# Nanobody substitutions against a polyhydroxyalkanoic acid system protein

The target is a polyhydroxyalkanoic acid system protein from Myxococcota.

Target sequence: MKTHKIPHDLDLDLAKLAARKAAEAYGERFAEYNYKANWVRDDRVELSFEVMGKRLDGAMTVKPRQLDLELDVPFMFRPFQSKAISLIEREALSWIEKARKGELS

Starting nanobody, numbered sequentially along the chain: QVQLVESGGGMVQPGGSLRLSCAASGFTFSDYVMSWVRRAPGKGPEWVSYISTDSSNTDYADSVKGRFTISRDNAKNTLYLQMNSLKPEDTALYYCARPLILRELKFEIIWGQGTQVTVSS

Here is the predicted structure of the unmutated complex.
């Protein structure tokens, strides 16, 4: 499993809050994929999805200057892994910007 | 409109061979990763194989590795699956699929109607 690092410049407590808000917001957006978010530590959430009967597992760890994304993809999704990571990074950067602007409602 | 039409299914005895074809239209076939997916009676979908746009990368489910070969002819907009050493457990409806991850992190799959493969004595 390969770790992808997404830098941020937020205070750590604010970064953790942004991650919590993002995980909550995605509950409805990804409900069709049986999305689950399980916070195993204050700074780490484990994520799972089901697509076409196959489970995809991931995790996000909130660190002082970066977010660490881990994905474990089955073979049929490997051709799309780089695009998925790019899109996840775009989403994360959007949440970082919302946090910076005080817009985490 | 995007269409995928599978053909080449049929009945065959164990150990036999079949070649499936999938005719693609309504999109630039050479720009897309393509897959074969099968659905056995009473079961959910099983991903069989994928092939990259230029055929440089292929992979297979363990259950078919060494027996099935995916290929494509981009000039003819056609995807193929050569199936050798067929077993009763290969009996399924076989679909040509164009999977894609959208900008919204949504997984989109376009399917054909499927072609039936039946392996029995």
């Amino acid at each position: 499993m390969k770790t992808h690092k997404i830098p941020h410049d937020l205070d750590l407590d604010l970064a953790k809050l942004a991650a919590r808000k993002a995980a909550e917001a995605y509950g409805e957006r990804f409900a069709e994929y049986n999305y689950k978010a399980n916070w195993v530590r204050d700074d780490r959430v484990e994520l799972s999805f089901e697509v076409m009967g196959k489970r995809l597992d991931g995790a996000m760890t909130v660190k002082p200057r970066q977010l660490d994304l881990e994905l474990d993809v089955p073979f049929m999704f490997r051709p799309f892994q780089s695009k998925a990571i790019s899109l996840i990074e775009r989403e994360a950067l959007s949440w970082i910007e919302k946090a910076r602007k005080g817009e985490l409602s | 409109q995007v269409q995928l039409v599978e053909s080449g299914g049929g009945m065959v005895q164990p150990g036999g061979s079949l070649r499936l074809s999938c005719a693609a239209s309504g999109f630039t076939f050479s720009d897309y990763v393509m897959s074969w997916v099968r659905r056995a009676p009473g079961k959910g979908p099983e991903w069989v194989s994928y092939i990259s746009t230029d055929s440089s990368n292929t992979d297979y489910a363990d259950s078919v590795k060494g027996r099935f070969t995916i290929s494509r002819d981009n000039a003819k907009n056609t995807l193929y699956l050569q199936m050798n050493s067929l077993k009763p457990e290969d009996t399924a409806l076989y679909y040509c699929a164009r999977p894609l991850i959208l900008r919204e992190l949504k997984f989109e799959i376009i399917w054909g109607q499927g072609t039936q493969v039946t392996v029995s004595s």

All structures and binding effects described here are computed predictions, and nothing has been measured.

## Round 1: R103->D

R103, in the binder's CDR3, sits close to target R90, another positive charge. Aspartate is predicted to be tolerated, without a gain, so the starting design remains the template, the best design so far on which each round builds.

D103 forms a salt bridge with target K83 and a backbone hydrogen bond with R90, while binder K106 loses its packing on target Y33. That loss may offset the better charge pairing.

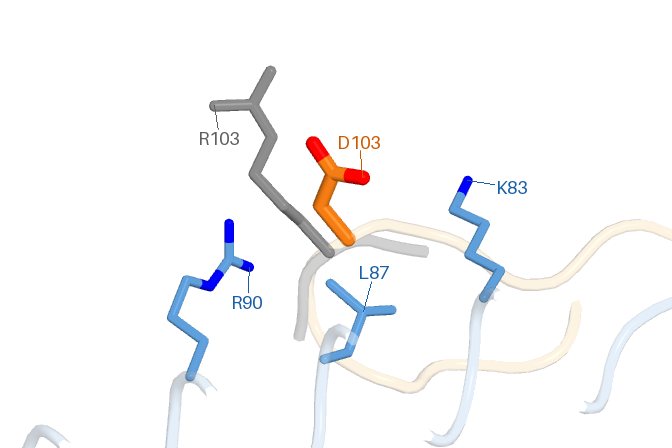
R103->D near target K83, L87 and R90, with the old side chain in gray, the new one in orange and target residues in blue. The close-ups each come from a single predicted structure, whose polar contacts are dashed; the text counts only contacts that most of the models share.

## Round 2: I101->L

In CDR3, I101 rests against target F80 and A84 and makes a backbone hydrogen bond with K83. Leucine brings a predicted gain and enters the template.

L101 keeps those contacts and adds packing on target K83 and L87. The two side chains are the same size, but leucine branches farther from the backbone, which probably fits this helix face better.

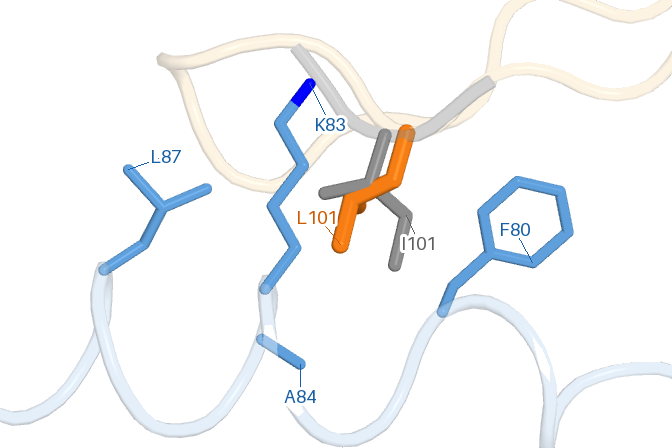
I101->L beside target F80, K83, A84 and L87.

## Round 3: E104->D

E104 of CDR3 meets target R29 through a backbone hydrogen bond. With aspartate, computed binding goes up, and the substitution is carried forward.

D104 makes the same bond and carries the same charge on a side chain one methylene shorter. The contacts do not explain the gain.

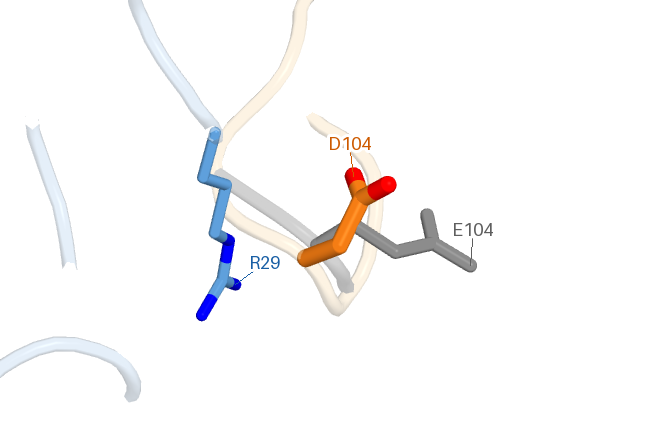
E104->D next to target R29.

## Round 4: I109->W

I109, late in CDR3, touches M52 in a target loop. The tryptophan variant ranks about level with the template, which keeps isoleucine.

W109 reaches target F77 as well as M52, and binder W47 gains contact with target F75. Isoleucine may already supply the useful nonpolar cover here, so that extra contact adds little.

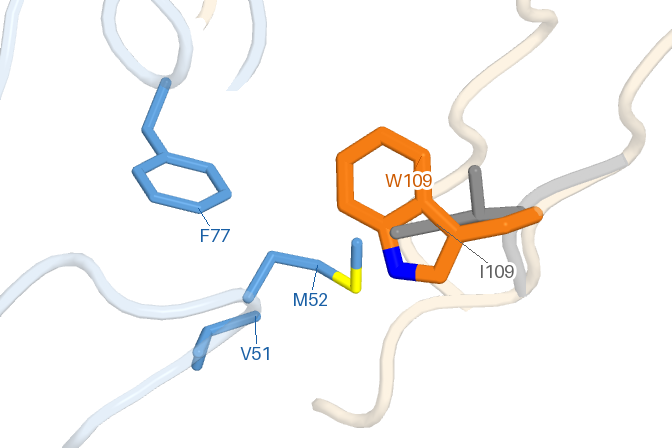
I109->W with target V51, M52 and F77.

## Round 5: P99->I

P99, near the start of CDR3, lies against target F80. Isoleucine leaves predicted affinity essentially unchanged and is not adopted.

I99 still touches F80, and binder W47 picks up target K54 and F75. The proline ring seems dispensable when another nonpolar side chain of similar size takes its place.

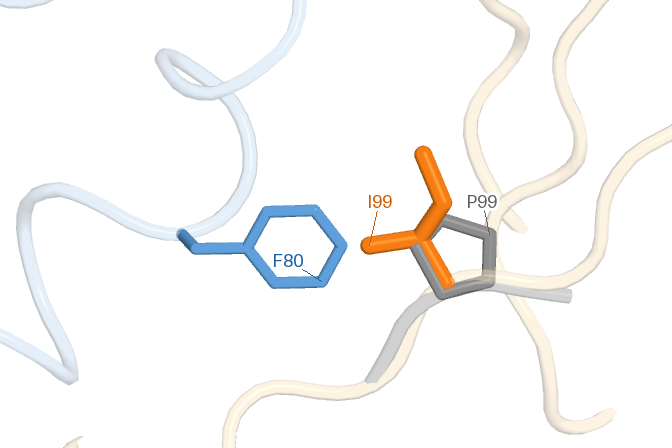
P99->I beside target F80.

## Round 6: L101->V

The template's L101 spans target F80, K83, A84 and L87. Shortening this CDR3 side chain to valine gives a predicted loss, so leucine stays.

V101 retains the backbone hydrogen bond with K83 but packs only against F80, and binder Y50 loses target M76. Valine, like the original isoleucine, branches close to the backbone, and both results suggest that reach along the helix matters.

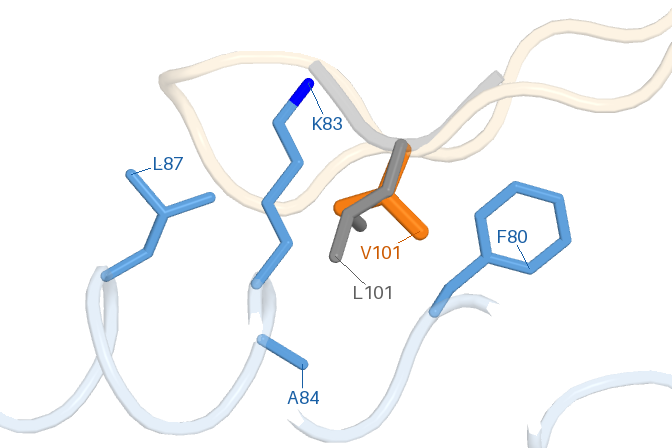
L101->V with target F80, K83, A84 and L87.

## Round 7: R103->D and F107->W

Two CDR3 residues change together. In the current template, R103 makes a backbone hydrogen bond with target R90, while F107 makes one with target Y33 and nestles against V51, F77 and F80. The pair ranks higher, and both substitutions join the template.

D103 forms a salt bridge with target K83. W107 preserves the phenylalanine's contacts and also lays its larger ring against Y33. Elsewhere, binder P45, W47 and N57 gain target G53, K54 and F75, respectively. Binder D59 loses its salt bridge with target R78, and binder A61 and L101 part from target F75 and L87.

Charge pairing and broader aromatic packing may both help. R103->D alone is neutral in round 1, but on a different template, so neither substitution can be given the credit.

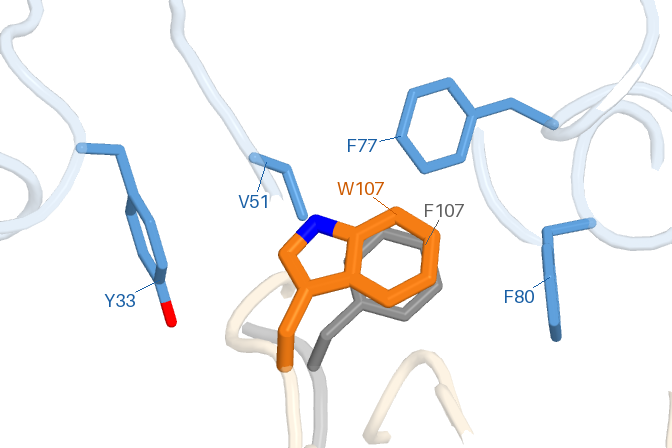
F107->W among target Y33, V51, F77 and F80.

## Round 8: P99->A and D104->I

Within CDR3, P99 now touches target M52 and F80, and D104 has its backbone hydrogen bond with target R29. Predicted affinity falls sharply when both are replaced, and the template stands.

The binder shifts its pose. A99 keeps only F80, while I104 leaves R29 for target F30, L87, I88 and E91, largely the patch that binder L105 occupies in the template. A new hydrophobic residue may pull the loop out of register, and removing proline may loosen it, but their effects cannot be separated.

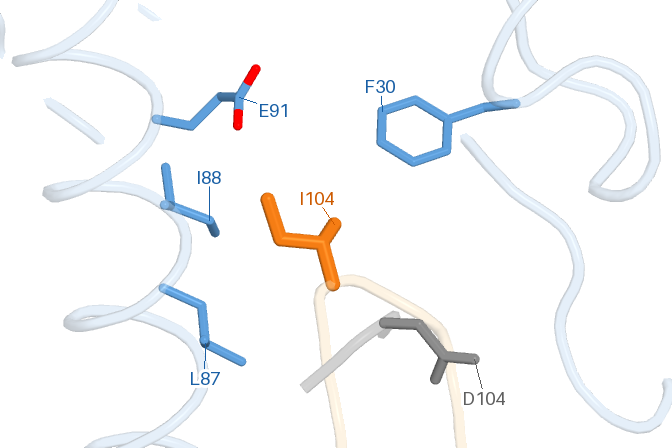
D104->I near target F30, L87, I88 and E91, with the old binder laid onto the new pose.

## Round 9: D103->F

D103 in CDR3 pairs its charge with target K83. Phenylalanine is predicted to be damaging and is not kept.

The salt bridge gives way to a backbone hydrogen bond with target R90, and several distant contacts rearrange. Since arginine and aspartate rank alike in round 1, the likely problem is a nonpolar ring between charged target residues, rather than the missing salt bridge alone.

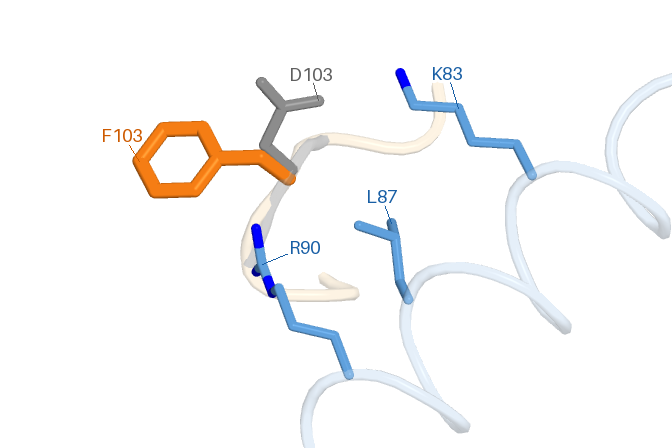
D103->F near target K83, L87 and R90.

## Round 10: W107->V

The CDR3 residue W107 sits among target Y33, V51, F77 and F80. Computed binding goes down with valine, so tryptophan remains.

V107 holds the backbone hydrogen bond with Y33, but its packing is reduced to V51. It is probably too small to reach the surrounding aromatic rings.

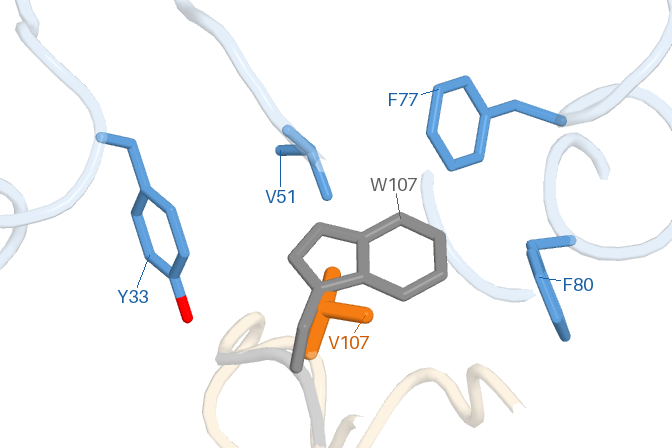
W107->V among target Y33, V51, F77 and F80.

## Round 11: L105->W

L105 of CDR3 contacts a hydrophobic patch formed by the target's helical residues F30, L87 and I88. Tryptophan produces a large predicted loss and is discarded.

W105 touches the same patch plus target A84 and E91, but neighboring binder K106 loses both its hydrogen bond and its packing with target R29. The bulky ring probably crowds the site and displaces the adjoining loop. Touching more residues need not mean fitting better.

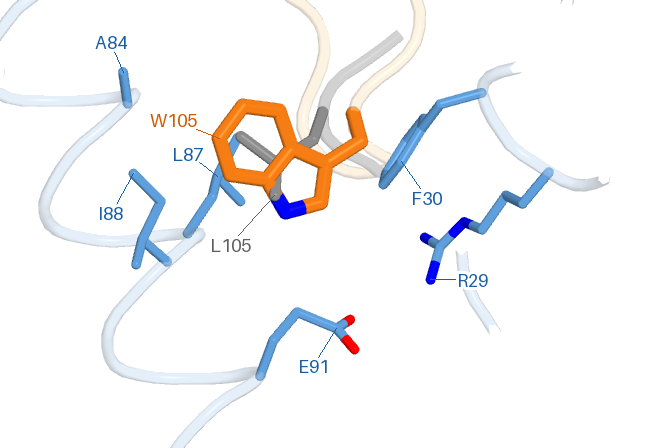
L105->W with target R29, F30, A84, L87, I88 and E91.

## Round 12: K106->I and W107->F

In CDR3, K106 forms a salt bridge with target E32, hydrogen bonds to the backbone of R29, and lies along R29 and Y33. Its neighbor W107 contacts target Y33, V51, F77 and F80. The double variant ranks far lower, leaving the template as it is.

No reliable pose emerges, so the new contacts are unknown. Isoleucine cannot reproduce lysine's polar side-chain interactions, a plausible cause, although this round alone cannot exclude the smaller ring at 107.

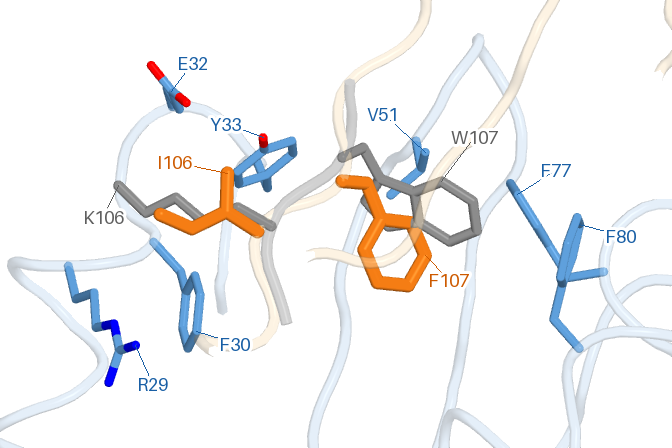
K106->I and W107->F with target R29, F30, E32, Y33, V51, F77 and F80.

## Round 13: L101->Q and D103->T

L101 packs along target F80, K83 and A84, while D103, also in CDR3, makes the salt bridge with K83. Together the substitutions are predicted to be severely damaging, and neither is retained.

The binder's placement is too uncertain for contacts to be read. Glutamine brings a polar amide to a mostly nonpolar site, and threonine removes a negative charge. Either or both could be responsible.

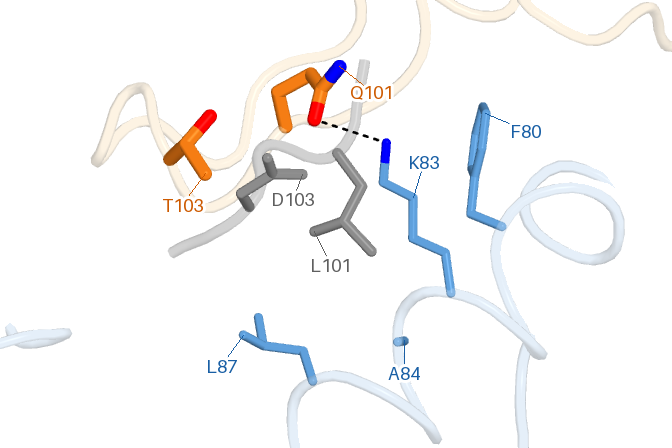
L101->Q and D103->T with target F80, K83, A84 and L87.

## Round 14: W107->S

Serine replaces the CDR3 tryptophan that lies against target Y33, V51, F77 and F80. Computed binding goes down steeply, and the template keeps W107.

This variant cannot be positioned on the target with confidence. Serine is small and polar, so it likely forfeits even the limited hydrophobic packing that valine provides.

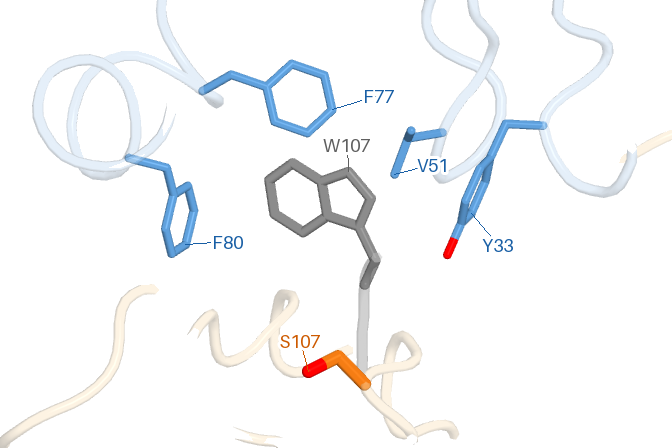
W107->S among target Y33, V51, F77 and F80, with the variant laid onto the earlier design's pose.

## Round 15: D104->E

D104, linked to target R29 by a backbone hydrogen bond, reverts to the starting CDR3 glutamate. Predicted affinity falls, so aspartate stays.

E104 makes the same bond. Farther away, binder D59 regains its salt bridge with target R78, binder N57 loses target F75, and framework packing changes. The result agrees with round 3: the shorter side chain may suit the loop's shape, though the local contacts offer no explanation.

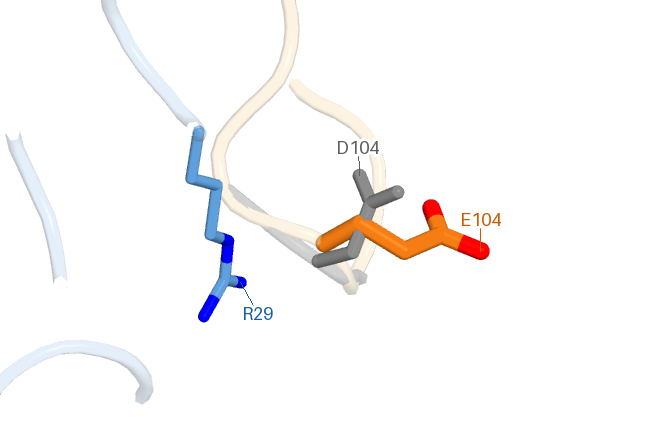
D104->E next to target R29.

## Round 16: Y50->F

Y50, in CDR2, leans on F75, M76 and P79 of a target helix. Removing its hydroxyl is predicted to be tolerated, with no gain, and the template is unchanged.

F50 touches the same residues, which suggests that the aromatic ring does the work.

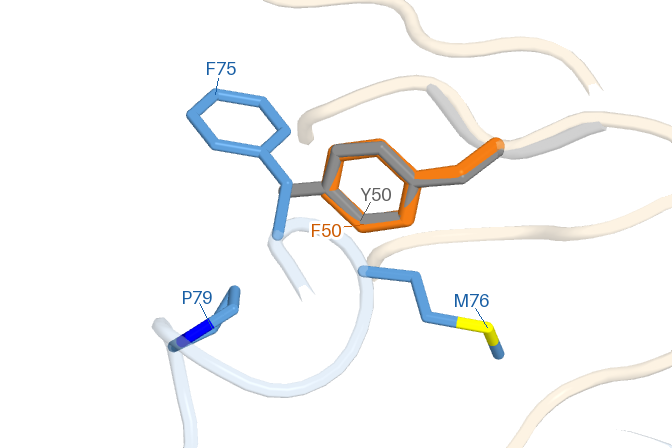
Y50->F against target F75, M76 and P79.

## Round 17: W107->F

Phenylalanine alone now replaces W107, the CDR3 partner of target Y33, V51, F77 and F80. The variant ranks about the same, and tryptophan is kept.

F107 loses the packing on Y33 but preserves the backbone hydrogen bond and the other contacts, while binder L105 adds target A84. Either aromatic ring appears sufficient. This points to K106->I as the likely source of the loss in round 12, and it argues against crediting tryptophan alone for round 7.

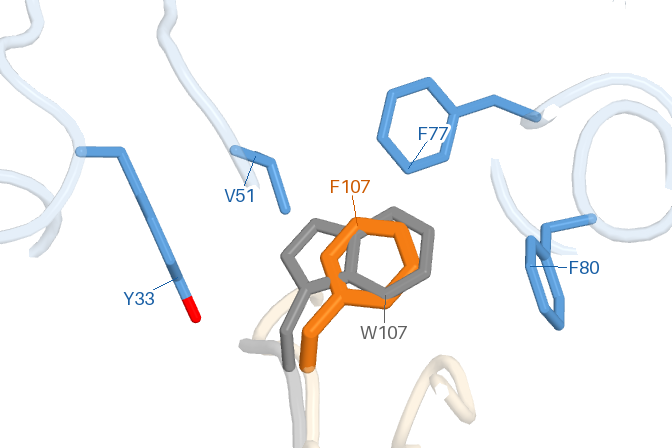
W107->F among target Y33, V51, F77 and F80.

## The resulting design

The best design overall is the template from round 7, carrying I101->L, R103->D, E104->D and F107->W. It ranks far higher than the starting nanobody, and its interface is predicted with confidence.

Final sequence: QVQLVESGGGMVQPGGSLRLSCAASGFTFSDYVMSWVRRAPGKGPEWVSYISTDSSNTDYADSVKGRFTISRDNAKNTLYLQMNSLKPEDTALYYCARPLLLDDLKWEIIWGQGTQVTVSS

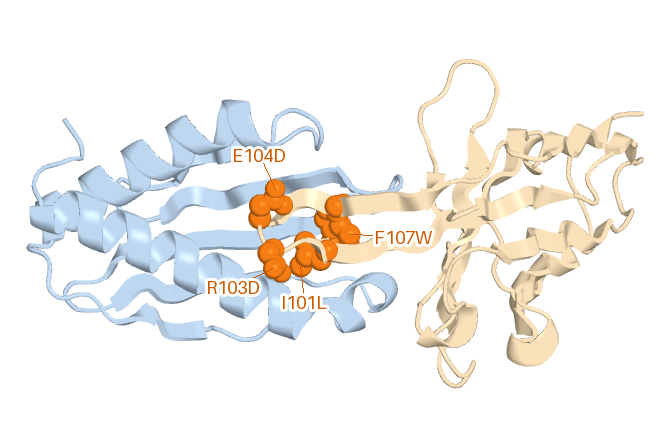
The whole final complex, with the target in pale blue, the binder in pale orange and the side chains that differ from the start as orange spheres.

## What this target wants from a binder

The predictions favor a CDR3 with well-fitted hydrophobic residues set between charged ones. Binder position 107 does best with tryptophan or phenylalanine against target V51, F77 and F80. Leucine is preferred at 101, along target F80, K83 and A84, and at 105, on target F30, L87 and I88.

Among the charged binder positions, the predictions support lysine at 106 facing target E32, and aspartate over glutamate at 104. Position 103 appears to suit a charged residue, with aspartate able to pair with target K83.

Binder Y50, P99 and I109 add nonpolar contact around target F75, F80 and M52, respectively, and each tolerates the single hydrophobic replacement tried without a predicted gain.

The predictions disfavor small side chains at 107, valine at 101, phenylalanine at 103 and tryptophan at 105. Replacing the charges at 104 or 106 with isoleucine also looks risky, although that evidence comes from paired substitutions.